# Changes to a nanobody against V-type ATP synthase subunit F

The binder covered a largely helical surface of V-type ATP synthase subunit F from the Terrabacteria group, along with an adjoining strand and nearby loops. Acidic and basic side chains surrounded a small uncharged patch of serine, threonine and leucine.

Target sequence: MYRLGIITDSESATGFRLAGADVREAATPQEALEHLRSFVTLDYGLVAINEALLEGTGEERTRMLRDRDLPIIVPFPATQAVIESGEVYIARLVKEHIGFYVKLR

Starting nanobody: QVQLVESGGGLVQPGGRLRLSCAASGFTSSIDVMQWYRQSPGTERELVAAIDIRGGRTDYGDSVKGRFTISRDNAKTTVYLEMNSLKPEDTATYYCSAVSPRGIYWGRGTQVTVSS

A model of the two together, with the target as the first chain:
Amino acid sequence: MYRLGIITDSESATGFRLAGADVREAATPQEALEHLRSFVTLDYGLVAINEALLEGTGEERTRMLRDRDLPIIVPFPATQAVIESGEVYIARLVKEHIGFYVKLR
Amino acid sequence: QVQLVESGGGLVQPGGRLRLSCAASGFTSSIDVMQWYRQSPGTERELVAAIDIRGGRTDYGDSVKGRFTISRDNAKTTVYLEMNSLKPEDTATYYCSAVSPRGIYWGRGTQVTVSS
Repeated sequence: MYRLGIITDSESATGFRLAGADVREAATPQEALEHLRSFVTLDYGLVAINEALLEGTGEERTRMLRDRDLPIIVPFPATQAVIESGEVYIARLVKEHIGFYVKLR
Repeated sequence: QVQLVESGGGLVQPGGRLRLSCAASGFTSSIDVMQWYRQSPGTERELVAAIDIRGGRTDYGDSVKGRFTISRDNAKTTVYLEMNSLKPEDTATYYCSAVSPRGIYWGRGTQVTVSS
């Protein structure tokens, strides 16, 4: 069973937490990279990241995930949490990427 | 107030050993990962070791695998870094870090110098 992590800004984090997701708050792409490193250590399978926090991080993410199959990184639009609830987004993620093997929390 | 306090750094000869400690205090939310990073002048900060505080899974930087061991004392929220077979290349400032759902916290660092 694979675990799902969410990395996003503080304003949208609450909605994902209320939906029961494992959320890390980041204000900058550098903070997001540091949270991604911790999810690697925790052996997570899927990490959804607010796309605004991925700017300029491609080389470091590649280096971090070298020789690893997981986690799979799924960017989401900066407005995703505003447009749809965290619960709806998480359900869609599970349906689209891993089926019923993703564990919420 | 959240604090991470490193100790145990110092000067040691090549082939020697040191044990670093990091005590975490003031956290209101659970700590998920504690970790050690290091940085030498003119280089990027690099991961040395990390531990999943509750699950116990560890991860190490390639340059220290087999020589360094991270461990924990969850009752005191303290982690340790046992450094064996030290080399001049291990000379750096070593920083403790804690990761929680609310943020990532850093200690002030402790200096390790490996010199003959």

All structures and binding effects here were computed, not measured, and however plausible they remain predictions. Numbering runs sequentially along each chain rather than by an antibody scheme. Every change was made in the binder, on the best design so far, called the reference.

## 1. V99K

For binding to the target, V99K was predicted to be highly detrimental. V99 in CDR3 had rested against target S38, and the mutant could not be placed reliably. A long, positive lysine probably fitted poorly so close to the helix.

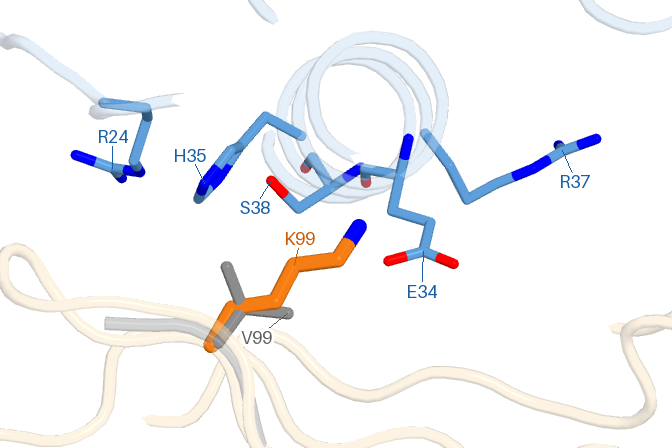
V99K is overlaid on the reference pose near target H35 and S38, with the old side chain gray, the new one orange and target residues blue. The close-ups each come from a single predicted structure, whose polar contacts are dashed; only those that persist from model to model count as bonds in the text.

## 2. D52A

The computed effect of D52A on binding was strongly negative. D52 in CDR2 had lain against target L42, and with alanine no dependable pose emerged. The aspartate may also have supported the loop's shape, since that contact alone hardly explained so large a loss.

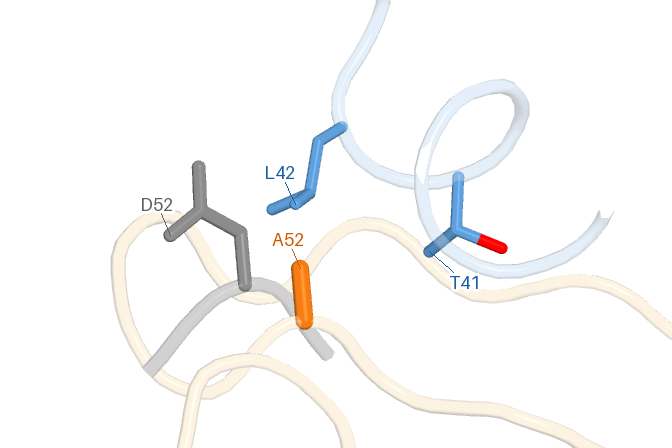
D52A is shown beside target T41 and L42.

## 3. R57L

Compared with the reference, the R57L mutant showed a large loss of predicted affinity. R57 in CDR2 had hydrogen-bonded to the backbone of target T41 and formed a salt bridge with target D43. Leucine can do neither, which may explain why the mutant's placement was uncertain.

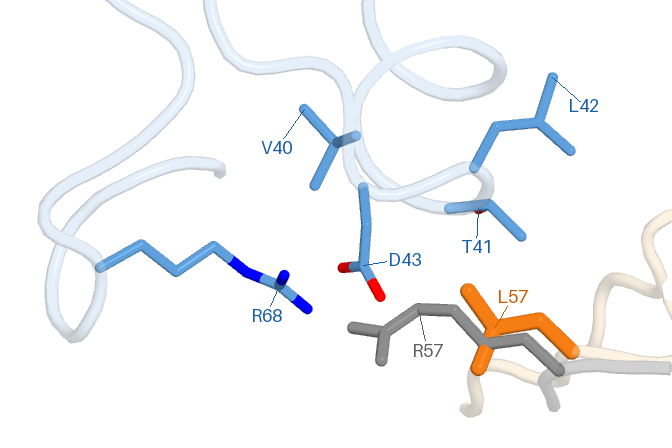
R57L is shown with target T41, D43 and R68.

## 4. G103S

On this prediction, G103S would make binding stronger. G103 in CDR3 had only grazed target H35, and serine made no lasting target contact, but binder Y37 gained a hydrogen bond to target E34. Serine, being less flexible than glycine, may have helped by steadying the loop. The change was kept.

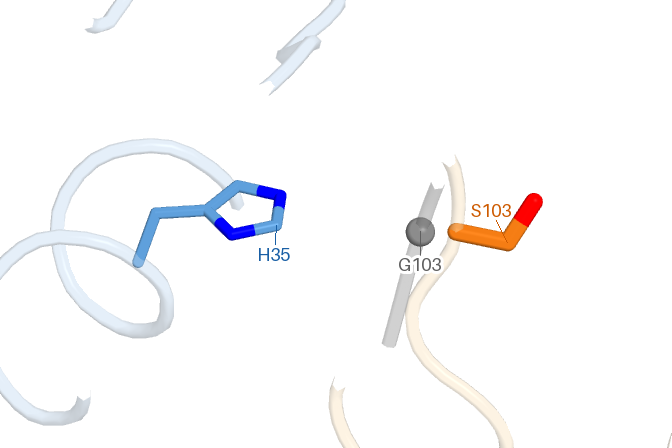
G103S is shown near target H35.

## 5. P101I

As far as modelled binding went, P101I was very harmful. P101 in CDR3 had pressed against target R24 and shared a backbone hydrogen bond with target E25, whereas isoleucine only brushed that region. Binder S100 gained a backbone bond to target R24, but binder Y37 lost its bonds to target E34 and R37. Proline's rigid ring probably held the loop against the strand.

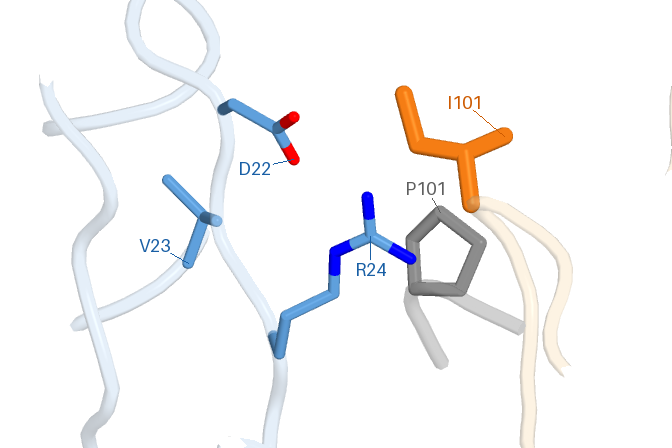
P101I is shown alongside target D22, V23 and R24.

## 6. V99T

V99T had a positive effect on predicted binding. Threonine preserved valine's packing against target S38 and added a hydrogen bond to it, and binder Q35 also gained a bond to that serine. A hydroxyl on a side chain of nearly unchanged shape seemed to suit this polar spot. The mutant became the reference.

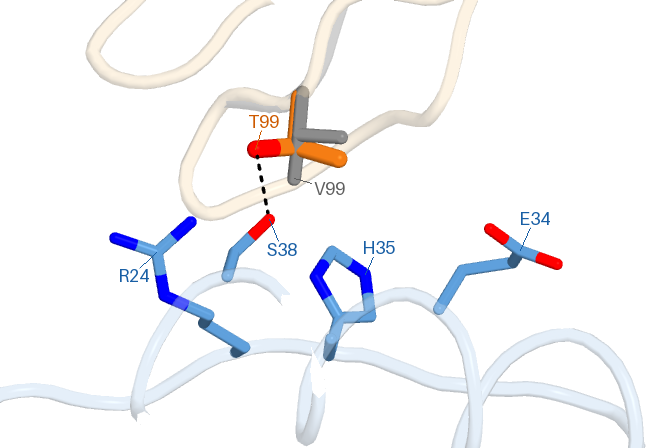
V99T is shown with target R24, E34, H35 and S38.

## 7. A50Q and I104T

Relative to the reference, the binder carrying A50Q and I104T lost much of its computed affinity. A50 in CDR2 had sat against target T41, and I104 in CDR3 against target E31, E34 and H35. No convincing complex formed in the model. Crowding at position 50 or reduced nonpolar contact at 104 could have been responsible.

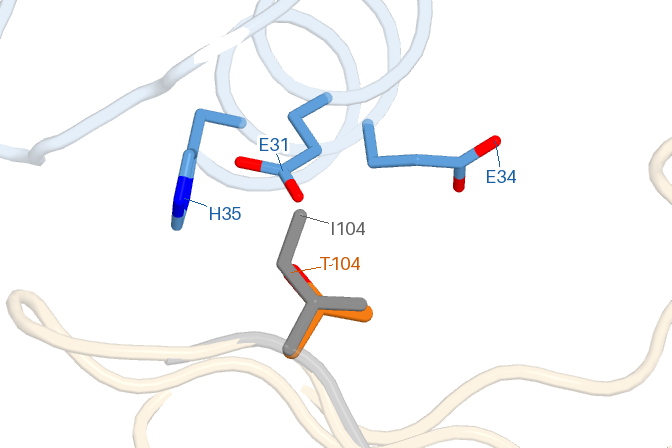
I104T is overlaid on the reference pose beside target E31, E34 and H35.

## 8. Q35A and S100E

Together, Q35A and S100E were predicted to strengthen binding. Alanine removed the hydrogen bond from binder Q35 in CDR1 to target S38, while E100 in CDR3, like the serine before it, only skimmed target R24 and H35. Binder D62 also came near the like-charged target D67. These contacts did not explain the gain, and neither change could be credited alone. Both were carried forward.

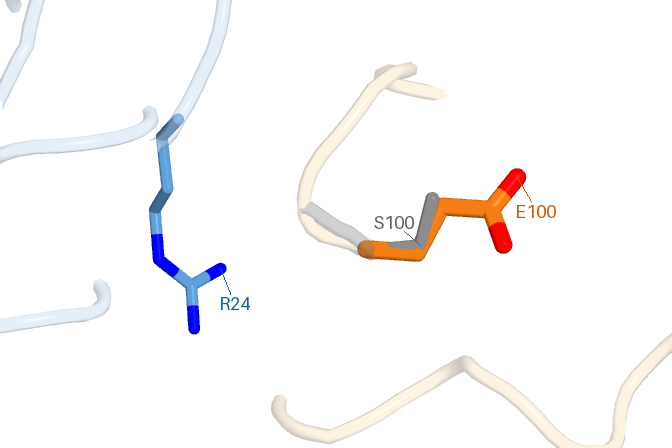
S100E is shown near target R24.

## 9. E100L

For target binding, E100L was computed to be severely detrimental. Leucine touched target R24 and H35 as lightly as glutamate had, and binder R45 even gained a salt bridge with target E34. The contacts left the loss unexplained, although glutamate may have offered longer-range attraction to target R24 or better solvation.

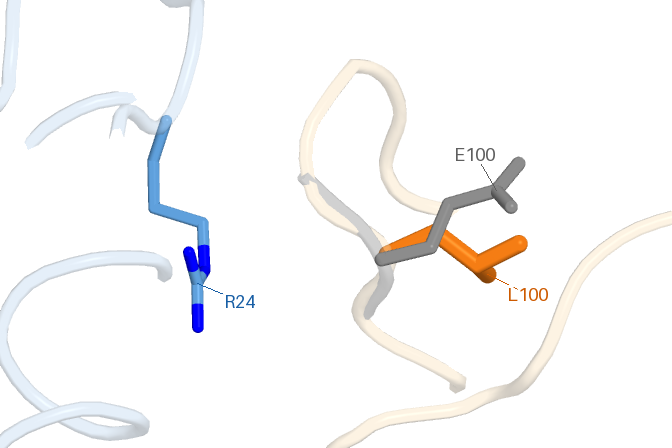
E100L is shown near target R24.

## 10. D32S and R102W

The predicted effect of D32S with R102W was sharply negative. D32 in CDR1 had formed a salt bridge with target R24, and R102 in CDR3 with target E25. The mutant had no trustworthy pose, plausibly because these charge pairs were gone, though their contributions could not be separated.

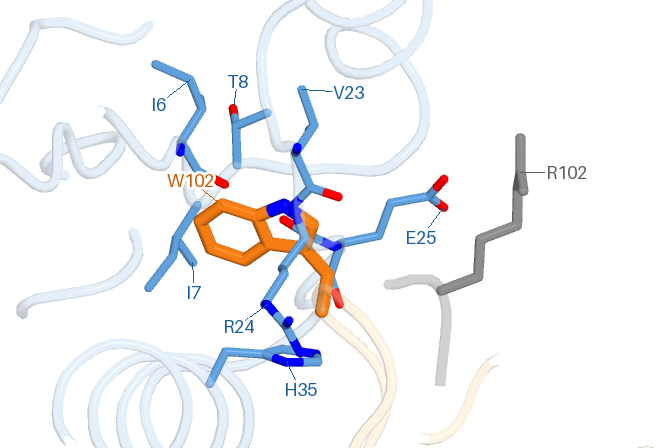
R102W is overlaid on the reference pose near target V23, R24 and E25.

## 11. D32S and S97R

Against the reference, the mutant with D32S and S97R showed a steep drop in expected affinity. Binder D32 had paired with target R24, and S97 in CDR3 had hydrogen-bonded to target E34. No clear binding mode remained. Arginine could in principle pair with glutamate, but its bulk, the missing aspartate or both may have outweighed that.

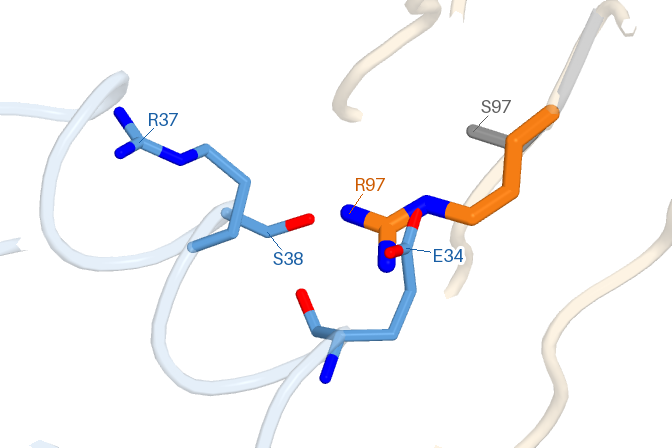
S97R is overlaid on the reference pose by target E34, R37 and S38.

## 12. D32W

By this calculation, D32W would make binding far weaker. Tryptophan could not replace the salt bridge to target R24, and the binder's position became uncertain. This single change showed that position 32 was sensitive, without distinguishing lost charge from added bulk.

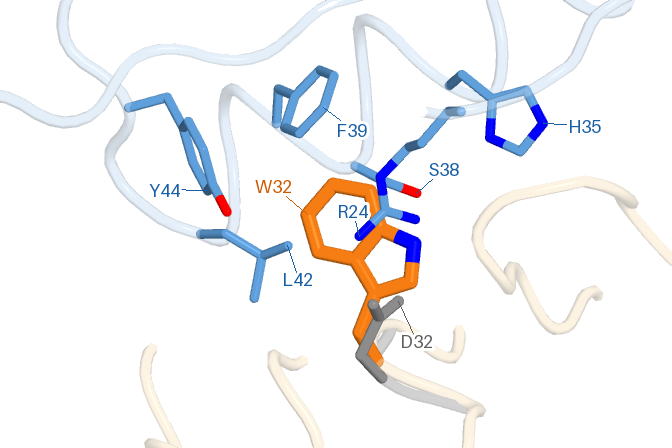
D32W is overlaid on the reference pose among target R24, H35, S38 and L42.

## 13. A50Q and R102Y

In terms of predicted binding, A50Q with R102Y was very damaging. Binder A50 had contacted target T41, while binder R102 had lain along target R17 and paired with target E25. The mutant found no reliable placement. Both positions had now featured in separate losing pairs, but neither had been changed alone.

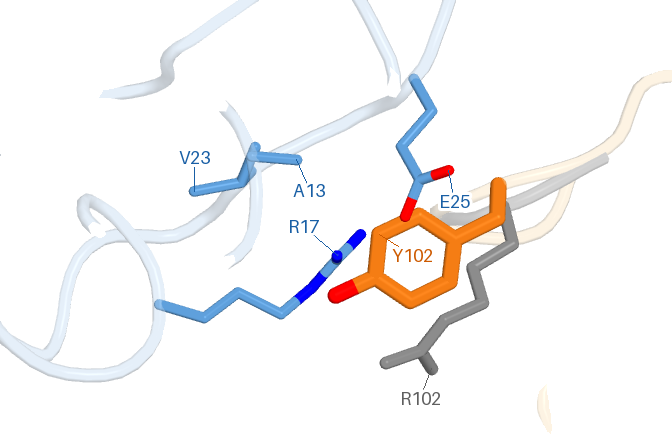
R102Y is overlaid on the reference pose near target R17 and E25.

## 14. T99V

The modelled effect of the reversion T99V on binding was negative. Valine still packed against target S38 but gave up the hydrogen bond. This supported the inference from mutant 6 that the hydroxyl was useful, here even without binder Q35.

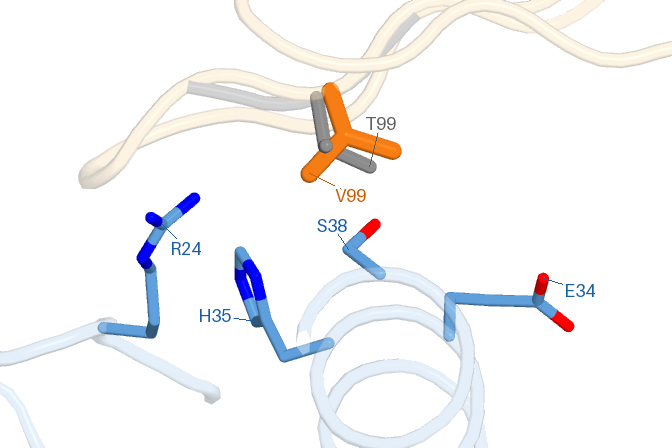
T99V is shown with target R24, E34, H35 and S38.

## 15. D59Q and T99Y

Compared with the reference, the binder carrying D59Q and T99Y had far lower predicted affinity. D59 in CDR2 had formed salt bridges with target R37 and R68, and binder T99 had bonded to target S38. The complex could no longer be modelled with confidence. Lost charge at 59 and an oversized ring at 99 were both plausible causes.

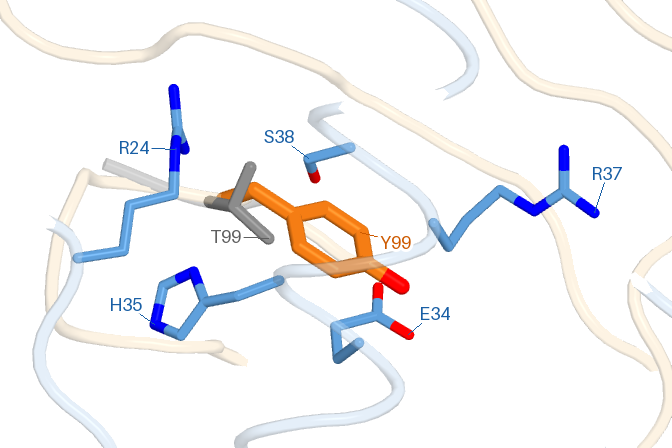
T99Y is overlaid on the reference pose beside target H35, R37 and S38.

## 16. T99D and I104V

On this prediction, T99D with I104V would leave binding about the same. Binder D99 kept the hydrogen bond to target S38, bonded to target H35 and formed a salt bridge with target R24. Binder V104 touched target E34 but no longer E31 or H35, and binder R102 stopped packing against target E25. Gains and losses may have cancelled, and neither change was kept.

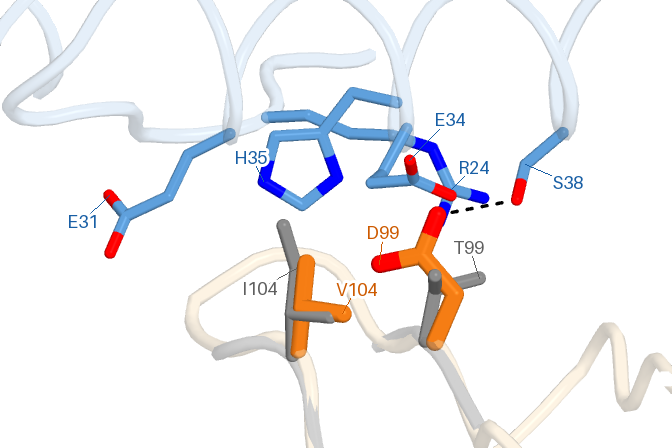
T99D and I104V are shown with target R24, E31, E34, H35 and S38.

## 17. R57V and S97L

For binding the target, R57V with S97L was predicted to be strongly detrimental. Binder R57 had hydrogen-bonded to the backbone of target T41, and binder S97 to target E34. Nonpolar side chains cannot supply those bonds, and no credible pose was found. This echoed R57L, although the share due to S97L remained unknown.

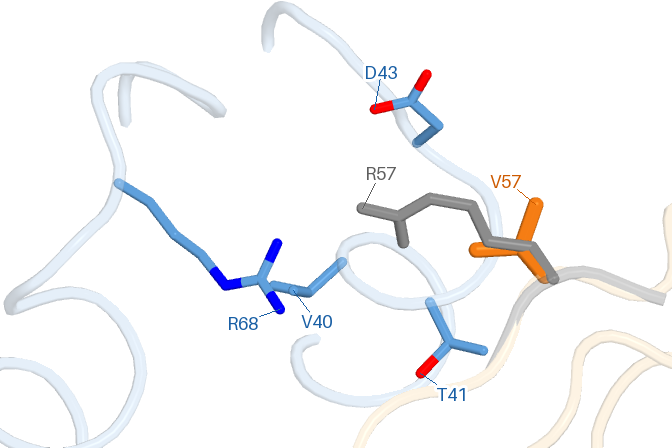
R57V is overlaid on the reference pose near target T41, D43 and R68.

## 18. I104Q

I104Q had a large negative effect on computed binding. Isoleucine had spanned target E31, E34 and H35, whereas glutamine retained only H35. Packing was also lost between binder T99 and target S38, and between binder R102 and target E25. A branched, nonpolar residue probably fitted better against the carbon portions of those helix side chains.

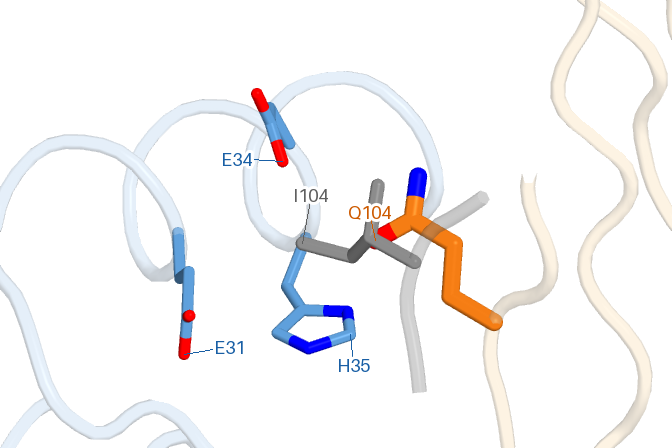
I104Q is shown beside target E31, E34 and H35.

## 19. I104V

Relative to the reference, the I104V mutant showed essentially no change in predicted affinity. Valine maintained the packing against target E31, E34 and H35, so a smaller branched side chain appeared sufficient. This suggested that T99D had also been roughly neutral in mutant 16. The reference was retained.

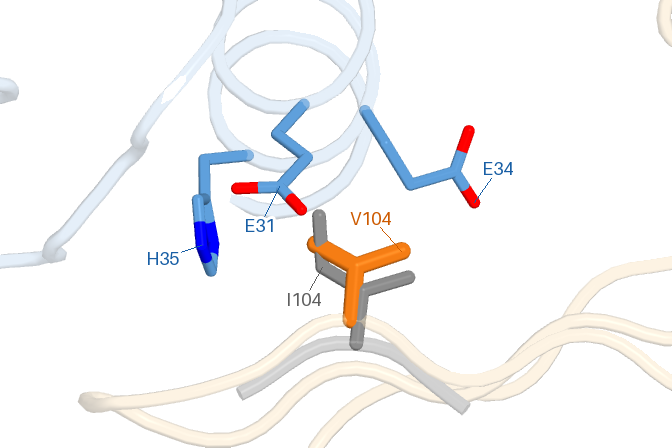
I104V is shown beside target E31, E34 and H35.

## The final design and what the target favored

The best design was mutant 8, carrying Q35A, V99T, S100E and G103S. It was predicted to bind far better than the starting nanobody, with a confidently modelled interface.

Final sequence: QVQLVESGGGLVQPGGRLRLSCAASGFTSSIDVMAWYRQSPGTERELVAAIDIRGGRTDYGDSVKGRFTISRDNAKTTVYLEMNSLKPEDTATYYCSATEPRSIYWGRGTQVTVSS

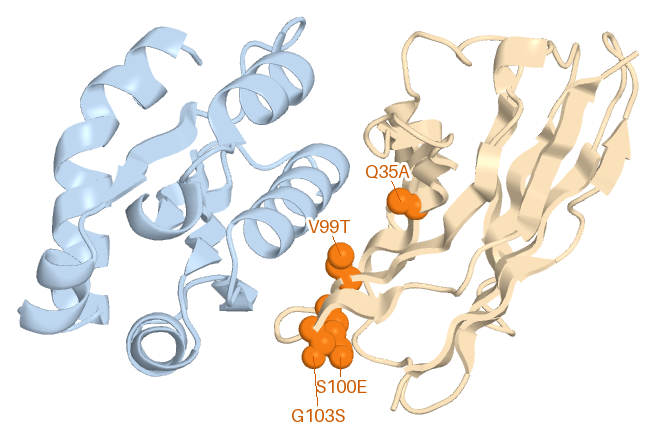
The whole final complex is shown with the target pale blue, the binder pale orange and side chains that differ from the start as orange spheres.

Along the target helix, the predictions favored compact binder side chains. Position 99 did best with a small hydrogen-bonding partner for target S38: threonine beat valine, and aspartate appeared comparable to threonine. Position 104 suited isoleucine or valine against target E31, E34 and H35. Binder Y37, S97 and W106 also met target E34, while binder V33, A50 and D52 covered the patch around target T41 and L42. Of these, only D52 was tested alone, and it was much preferred to alanine.

Around the helix, the predictions favored charged and polar partners: binder D32 for target R24, and binder R57 for the backbone of target T41. Salt bridges from binder D59 to target R37 and R68, and from binder R102 to target E25, also seemed worth preserving, though they were changed only in pairs. Within CDR3, proline was preferred at 101, serine over glycine at 103 and glutamate over leucine at 100, the last two with little direct contact.

The predictions argued against a long or bulky residue at 99, glutamine at 104, replacing the proline at 101, and exchanging the binder's charged interface residues for nonpolar ones.